The target is a phosphatase-like domain from an alphaproteobacterial protein annotated as beta-lactamase hydrolase-like.

Target sequence: MTDFRRVTDDLSVSPQIRVEDVEEAARQGFRTIINNRPDGETPDQPPSREIEAAAQAAGLAYFHIPVTGGPTPQQVETTGKVLADAARPVLAFCRSGTRSIVTWSLCQAASGARPRDELVELGRQAGYDLSGVLGG

The site spanned the loop from Thr68 to Thr72, the Cys94–Arg95–Ser96 loop and neighboring Arg99, a helical surface including Pro73, Val76, Val102 and Leu106, and the C-terminal stretch from Gly132 to Gly136. The binder was a nanobody, numbered here sequentially along its chain.

Starting nanobody: QVQLQESGGGLVQAGGSLRLSCAASGRTDGIFHIAWFRQTPGKEREFVAAIMQPVTLILYADSVKGRLTISRGNAKNTVSLQMNVLKPDDTAVYYCAAFVIRGDDIDDYWGQGTQVTVSS

A model of the two together, with the target as the first chain:
Amino acid sequence: MTDFRRVTDDLSVSPQIRVEDVEEAARQGFRTIINNRPDGETPDQPPSREIEAAAQAAGLAYFHIPVTGGPTPQQVETTGKVLADAARPVLAFCRSGTRSIVTWSLCQAASGARPRDELVELGRQAGYDLSGVLGG
Amino acid sequence: QVQLQESGGGLVQAGGSLRLSCAASGRTDGIFHIAWFRQTPGKEREFVAAIMQPVTLILYADSVKGRLTISRGNAKNTVSLQMNVLKPDDTAVYYCAAFVIRGDDIDDYWGQGTQVTVSS
């Protein structure tokens, strides 16, 4: 089934979602989807355009912010604006959720919204080790 | 494989300064950030400072803010840690670490460390 991993009240991250998972996200109350995965990473990967179409049909906002390695400064800034302005809660995904939670955590650190040790612990509770990324 | 080489450690009196350097070599593609950690005998390794790529975000441990400055060096994949107003509590082995993101994986590489000793 779905594997939406709660990070905060406002954010969950996930491995790759299927097109049909978008309606489940809407049922769970998500209002925005961020896709952090570049198209074409694997042959079976749903294209961003198909997930976007499902999001629109379900009344969810959709953003494609593809992250290949570490996020760029522009991607961190863009993601920060989306997280500040878009309807909440947000579901962000990539292949494993790692790039999504990394990008989110950098937005939090850059704005000073949460201290580093809190971000590492939130990551751990969601199943991700952010201690290296956040220096800790 | 990433190799890290620290330099610049030594003995200094309290209130003094040192500048540590870290150079990464080998397969350095995908290095996301380079960080400094330190460890005293009998304690866990603790974070000191990090500088991120491609994001120019700099992070410091609270205990070192205002006294230590991390910056990029002149050479590619080199960082420096300027250490001012040193205290005996700053005595530790200082390790450089590089963190590499490859899709779903985060790998870490560590140097051998350089000793910093601050006498009272």

All structures and binding effects described here were predicted by computation, and none was measured experimentally.

The first variant combined P54F in CDR2 with G103L and D104P in CDR3. The binder's Pro54 had rested on the target's Pro73, Gly103 had grazed Thr68 and Arg99, and Asp104 had formed salt bridges with Arg95 and Arg99 and a hydrogen bond to Ser96. Computed binding went down sharply, and no reliable pose emerged. Losing the acid beside the arginines was a plausible cause, though the swaps could not be separated.

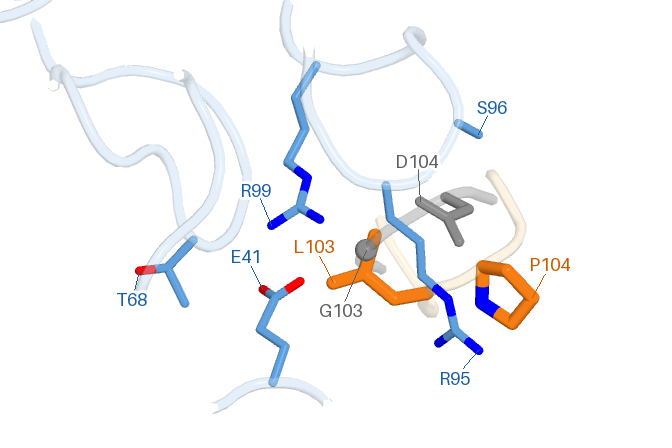
G103L and D104P laid onto the earlier pose near Thr68, Arg95, Ser96 and Arg99, with old side chains gray, new ones orange and target residues blue. Dashes in these pictures mark polar contacts in a single prediction; a bond that most other predictions lack is treated as absent in the text.

Next came H33T in CDR1, with F99H and G103S. The binder's His33 had hydrogen-bonded to the backbone of the target's Gly132 and Val133, Phe99 had lain against Gly132, and Gly103 had made only glancing contact. The variant scored level with the starting design. Thr33 kept the bond to Val133 and His99 supplied one to Gly132, perhaps making up for what was lost, while Ser103 only brushed the target.

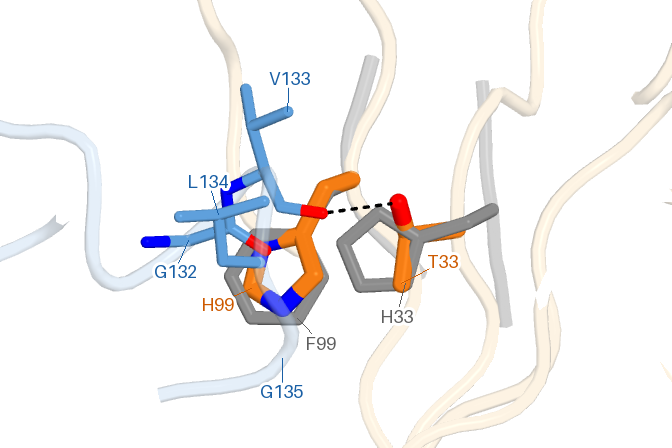
H33T and F99H beside the target's Gly132 and Val133.

I101T changed a CDR3 residue that had packed against the target's Gly69 and Gly70. This variant was predicted to bind far more weakly and could not be placed with confidence. Glycines leave the backbone exposed for a side chain to lie on, and the smaller, more polar threonine probably covered it poorly.

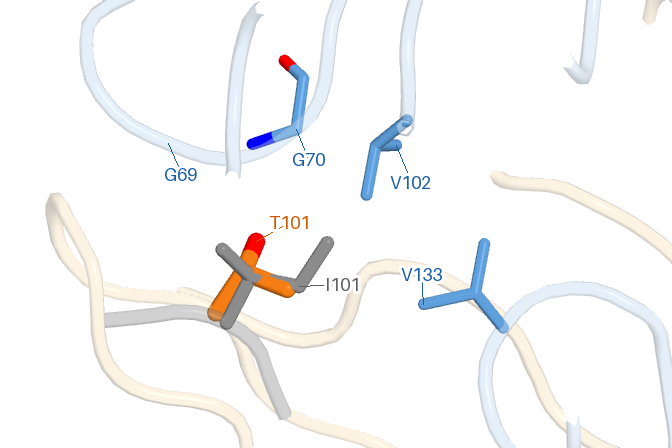
I101T near the target's Gly69, Gly70 and Val102.

M52V, F99Y and I101M were tried together. The binder's Met52 had touched the target's Leu106, Phe99 had touched Gly132, and Ile101 the glycine loop. The variant outperformed the start in silico and became the best design so far. Met101 kept the glycine contacts and extended to Thr98, Arg99 and Val102, while Tyr99 stayed on Gly132 and Val52 only skimmed Leu106. Elsewhere, the binder's Phe32 reached Val102, Val55 reached Val76 and Asp104 bonded to the Arg99 backbone, although Phe37 and Leu57 lost contacts. Methionine's flexible reach may have helped, but no swap could be credited alone.

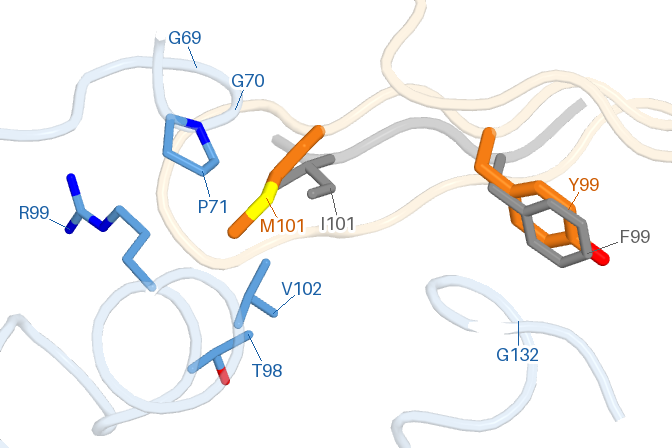
I101M and F99Y with the target's Gly69, Gly70, Thr98, Arg99, Val102 and Gly132.

G103W replaced a glycine whose backbone now hydrogen-bonded to that of the target's Thr68. The variant was expected to be a weaker binder than the best design so far. Trp103 kept that bond and packed against Glu41, but the binder's Asp104 lost its bond to the Arg99 backbone. The bulky ring may have disturbed its neighbor's fit.

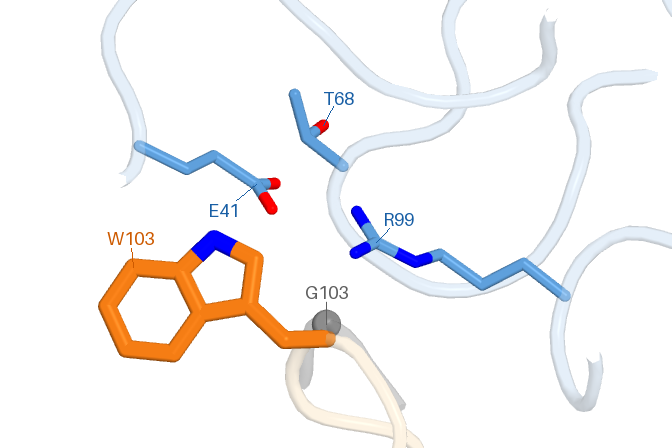
G103W near the target's Glu41, Thr68 and Arg99.

H33V removed the histidine that touched the target's Val133 and bonded to the backbone there and at Gly132. Computed binding went up, and the swap was kept. Val33 retained only the packing on Val133, so the contacts did not readily explain the gain. A small nonpolar group may simply have been less costly to bury than histidine.

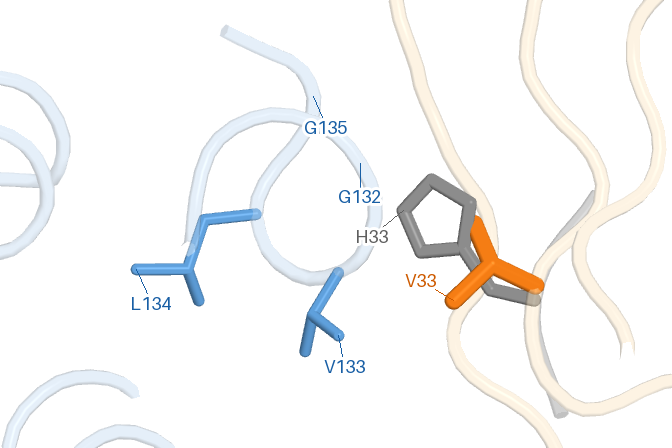
H33V beside the target's Gly132 and Val133.

D104W replaced the aspartate that paired with the target's Arg99, hydrogen-bonded to Ser96 and to the backbone of both, and touched Thr98. The variant scored far below the best design so far, with no dependable pose. In phosphatase-like folds, such a loop typically cradles an anion among backbone amides and arginine. A carboxylate suits that setting, whereas tryptophan is uncharged and was probably too large.

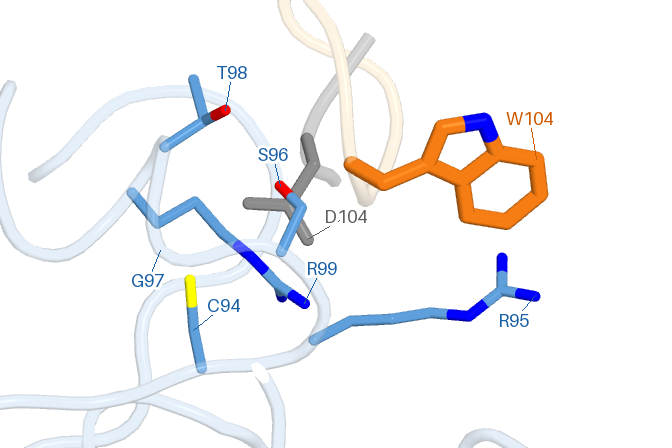
D104W at the target's loop from Cys94 to Arg99.

F32Y added a hydroxyl to a CDR1 ring that sat against the target's Gly70, Pro71, Val102, Leu106 and Val133. The variant was predicted to bind more tightly and was carried forward. Tyr32 gave up Val102 and Val133 but held the other contacts and hydrogen-bonded to the Pro71 backbone, while the binder's Val55 picked up Pro73. Satisfying a backbone carbonyl while keeping an aromatic face on the loop likely accounted for the gain.

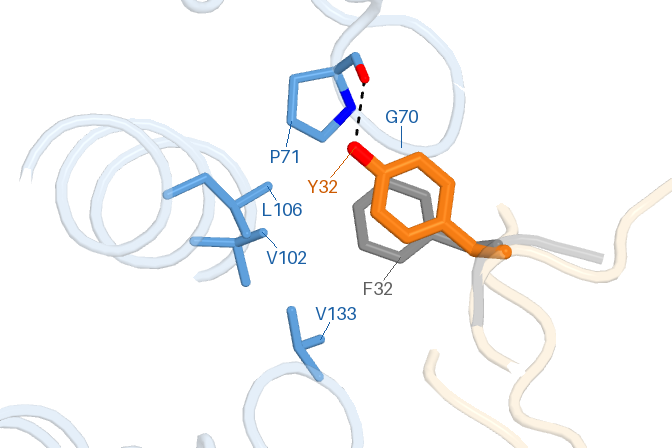
F32Y with the target's Gly70, Pro71, Val102, Leu106 and Val133.

V55L lengthened a CDR2 side chain that at this point touched only the target's Pro73. The variant scored above its parent and became the best design so far. Leu55 spanned Pro73, Val76 and Leu106, and the binder's Met101 regained contact with Gly69. The longer side chain apparently filled a hydrophobic patch that valine had only partly covered.

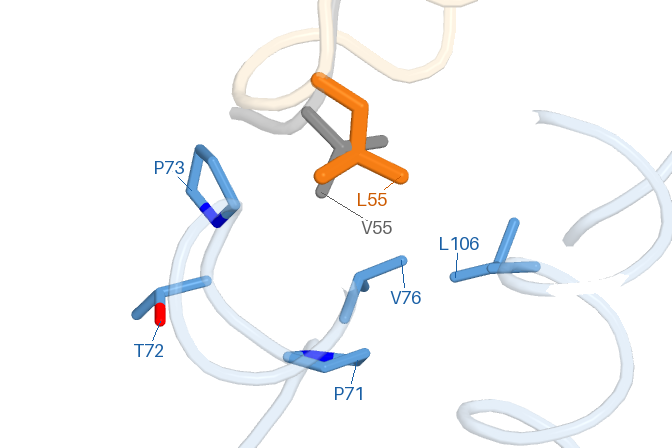
V55L near the target's Pro73, Val76 and Leu106.

L55P then replaced that leucine, which lay across the target's Pro73, Val76 and Leu106. Computed binding dropped steeply. Pro55 reached only Pro73, presumably leaving the patch uncovered, and may also have strained the loop. The binder's Phe37 gained Gly136 and its Asp62 moved away from the like-charged Asp117, but these shifts did not compensate.

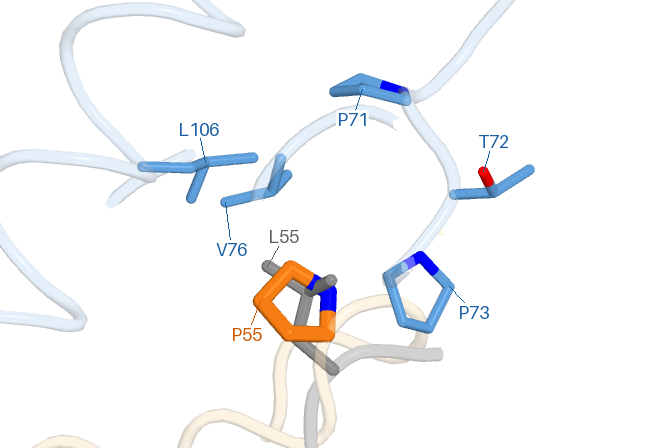
L55P near the target's Pro73, Val76 and Leu106.

G103S was tried alone, at the glycine that bonded backbone to backbone with the target's Thr68. Predicted binding was essentially unchanged, and glycine stayed. Ser103 preserved that bond and added one to Arg99. A small side chain seemed to fit, though an exposed hydrogen bond may offer little over one with water.

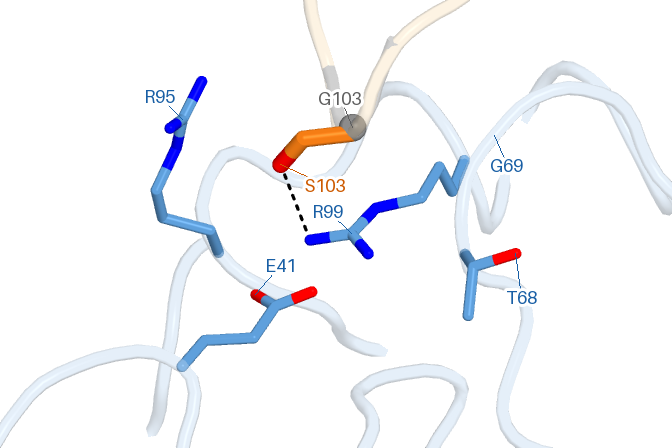
G103S near the target's Thr68 and Arg99.

Another variant combined L55I, L57V and Y99L. The binder's Leu55 had covered the target's Pro73, Val76 and Leu106, Leu57 had touched Ala109, and Tyr99 had lain on Gly132. It underperformed by a wide margin in silico. Ile55 missed Val76, Val57 shifted to Ala110, Leu99 touched Gly132 and Val133, and the binder's Phe47 lost Gly136. Shorter reach at position 55 or the missing flat ring at 99 could each have contributed.

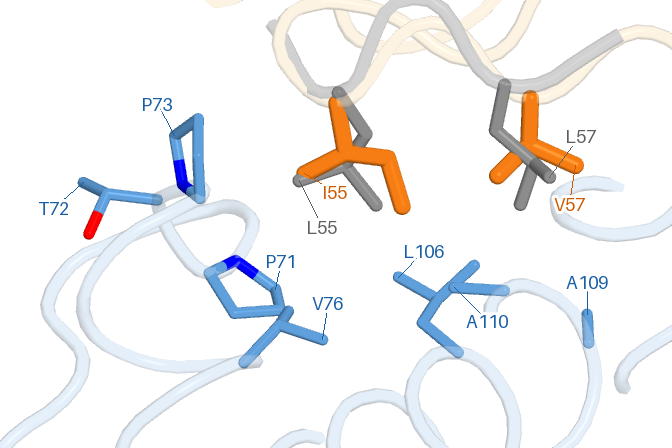
L55I and L57V with the target's Pro73, Val76, Leu106, Ala109 and Ala110.

Y32Q, P54D and D104N were made together. The binder's Tyr32 had packed and bonded at the target's Pro71, Pro54 had touched Pro73, and Asp104 had engaged Arg95, Ser96 and Arg99. The variant was expected to be a much weaker binder, and its pose was unresolved. Asparagine keeps aspartate's shape without its charge, which hinted that the charge mattered. However, losing the aromatic ring or placing an acid against Pro73 might also have been responsible.

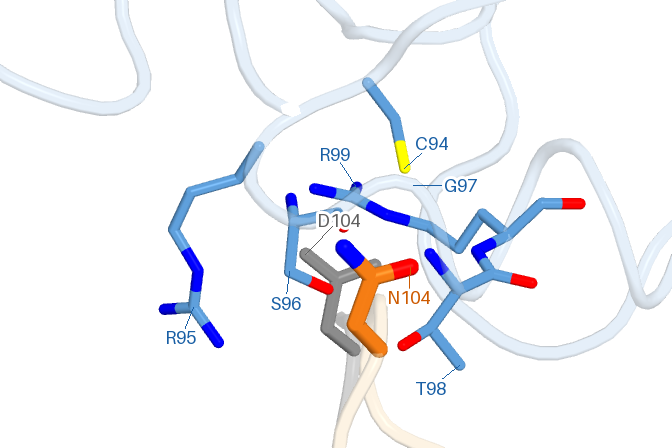
D104N laid onto the earlier pose, near the target's Arg95, Ser96 and Arg99.

P54V changed only the proline that rested on the target's Pro73. The variant scored on a par with the best design so far and was not adopted. Val54 made the same contact, and the binder's Phe37 gained Gly136. Either small nonpolar residue appeared adequate here.

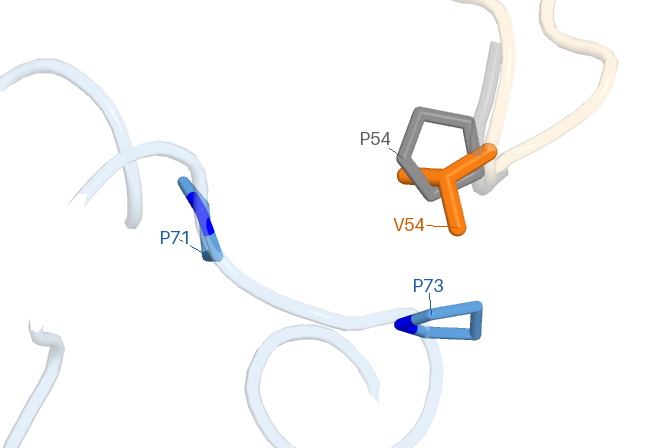
P54V beside the target's Pro71 and Pro73.

V33L, L57M and M101L were also combined. The binder's Val33 had touched the target's Val133, Leu57 had touched Ala109, and Met101 had reached Gly69, Gly70 and Val102. The variant was predicted to bind much more weakly. Leu33 stayed on Val133 and Met57 added Ala110, while Leu101 kept Gly70 but traded Gly69 and Val102 for Val133. Branched leucine may have been unable to follow methionine's path, though the other swaps could share the blame.

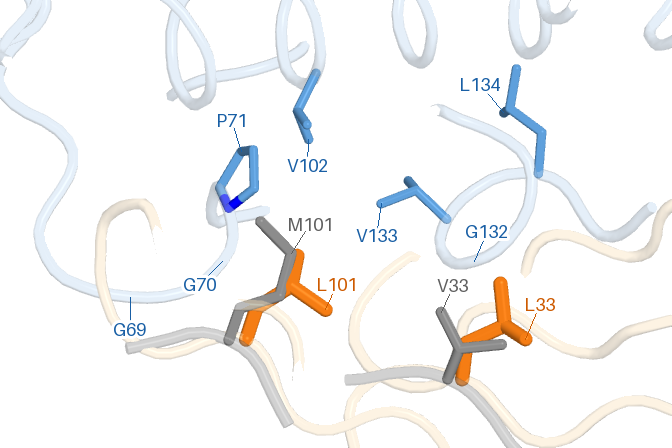
M101L and V33L with the target's Gly69, Gly70, Val102 and Val133.

The best design overall was the V55L variant, carrying F32Y, H33V, M52V, V55L, F99Y and I101M. It scored far above the start in silico and had a confidently predicted interface.

Final nanobody: QVQLQESGGGLVQAGGSLRLSCAASGRTDGIYVIAWFRQTPGKEREFVAAIVQPLTLILYADSVKGRLTISRGNAKNTVSLQMNVLKPDDTAVYYCAAYVMRGDDIDDYWGQGTQVTVSS

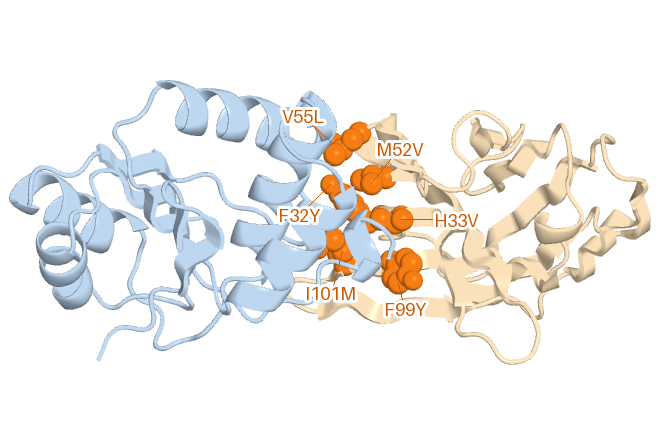
The final complex, with the target pale blue, the binder pale orange and side chains that differ from the start as orange spheres.

Against this target, the predictions favored an aspartate at binder position 104, facing Arg95, Ser96 and Arg99, supported by well-fitted hydrophobic contacts. They favored tyrosine at 32 for packing and bonding at Pro71, leucine at 55 across Pro73, Val76 and Leu106, and a compact valine at 33 against Val133. Position 101 appeared to need a sizeable nonpolar side chain over Gly69 and Gly70. Methionine served there in the best design, although it arrived together with Val52 and Tyr99. Glycine or serine suited 103, and proline or valine suited 54. The predictions argued against giving up the acid at 104, adding bulk at 103, using a small polar residue at 101, or shortening the reach of 55.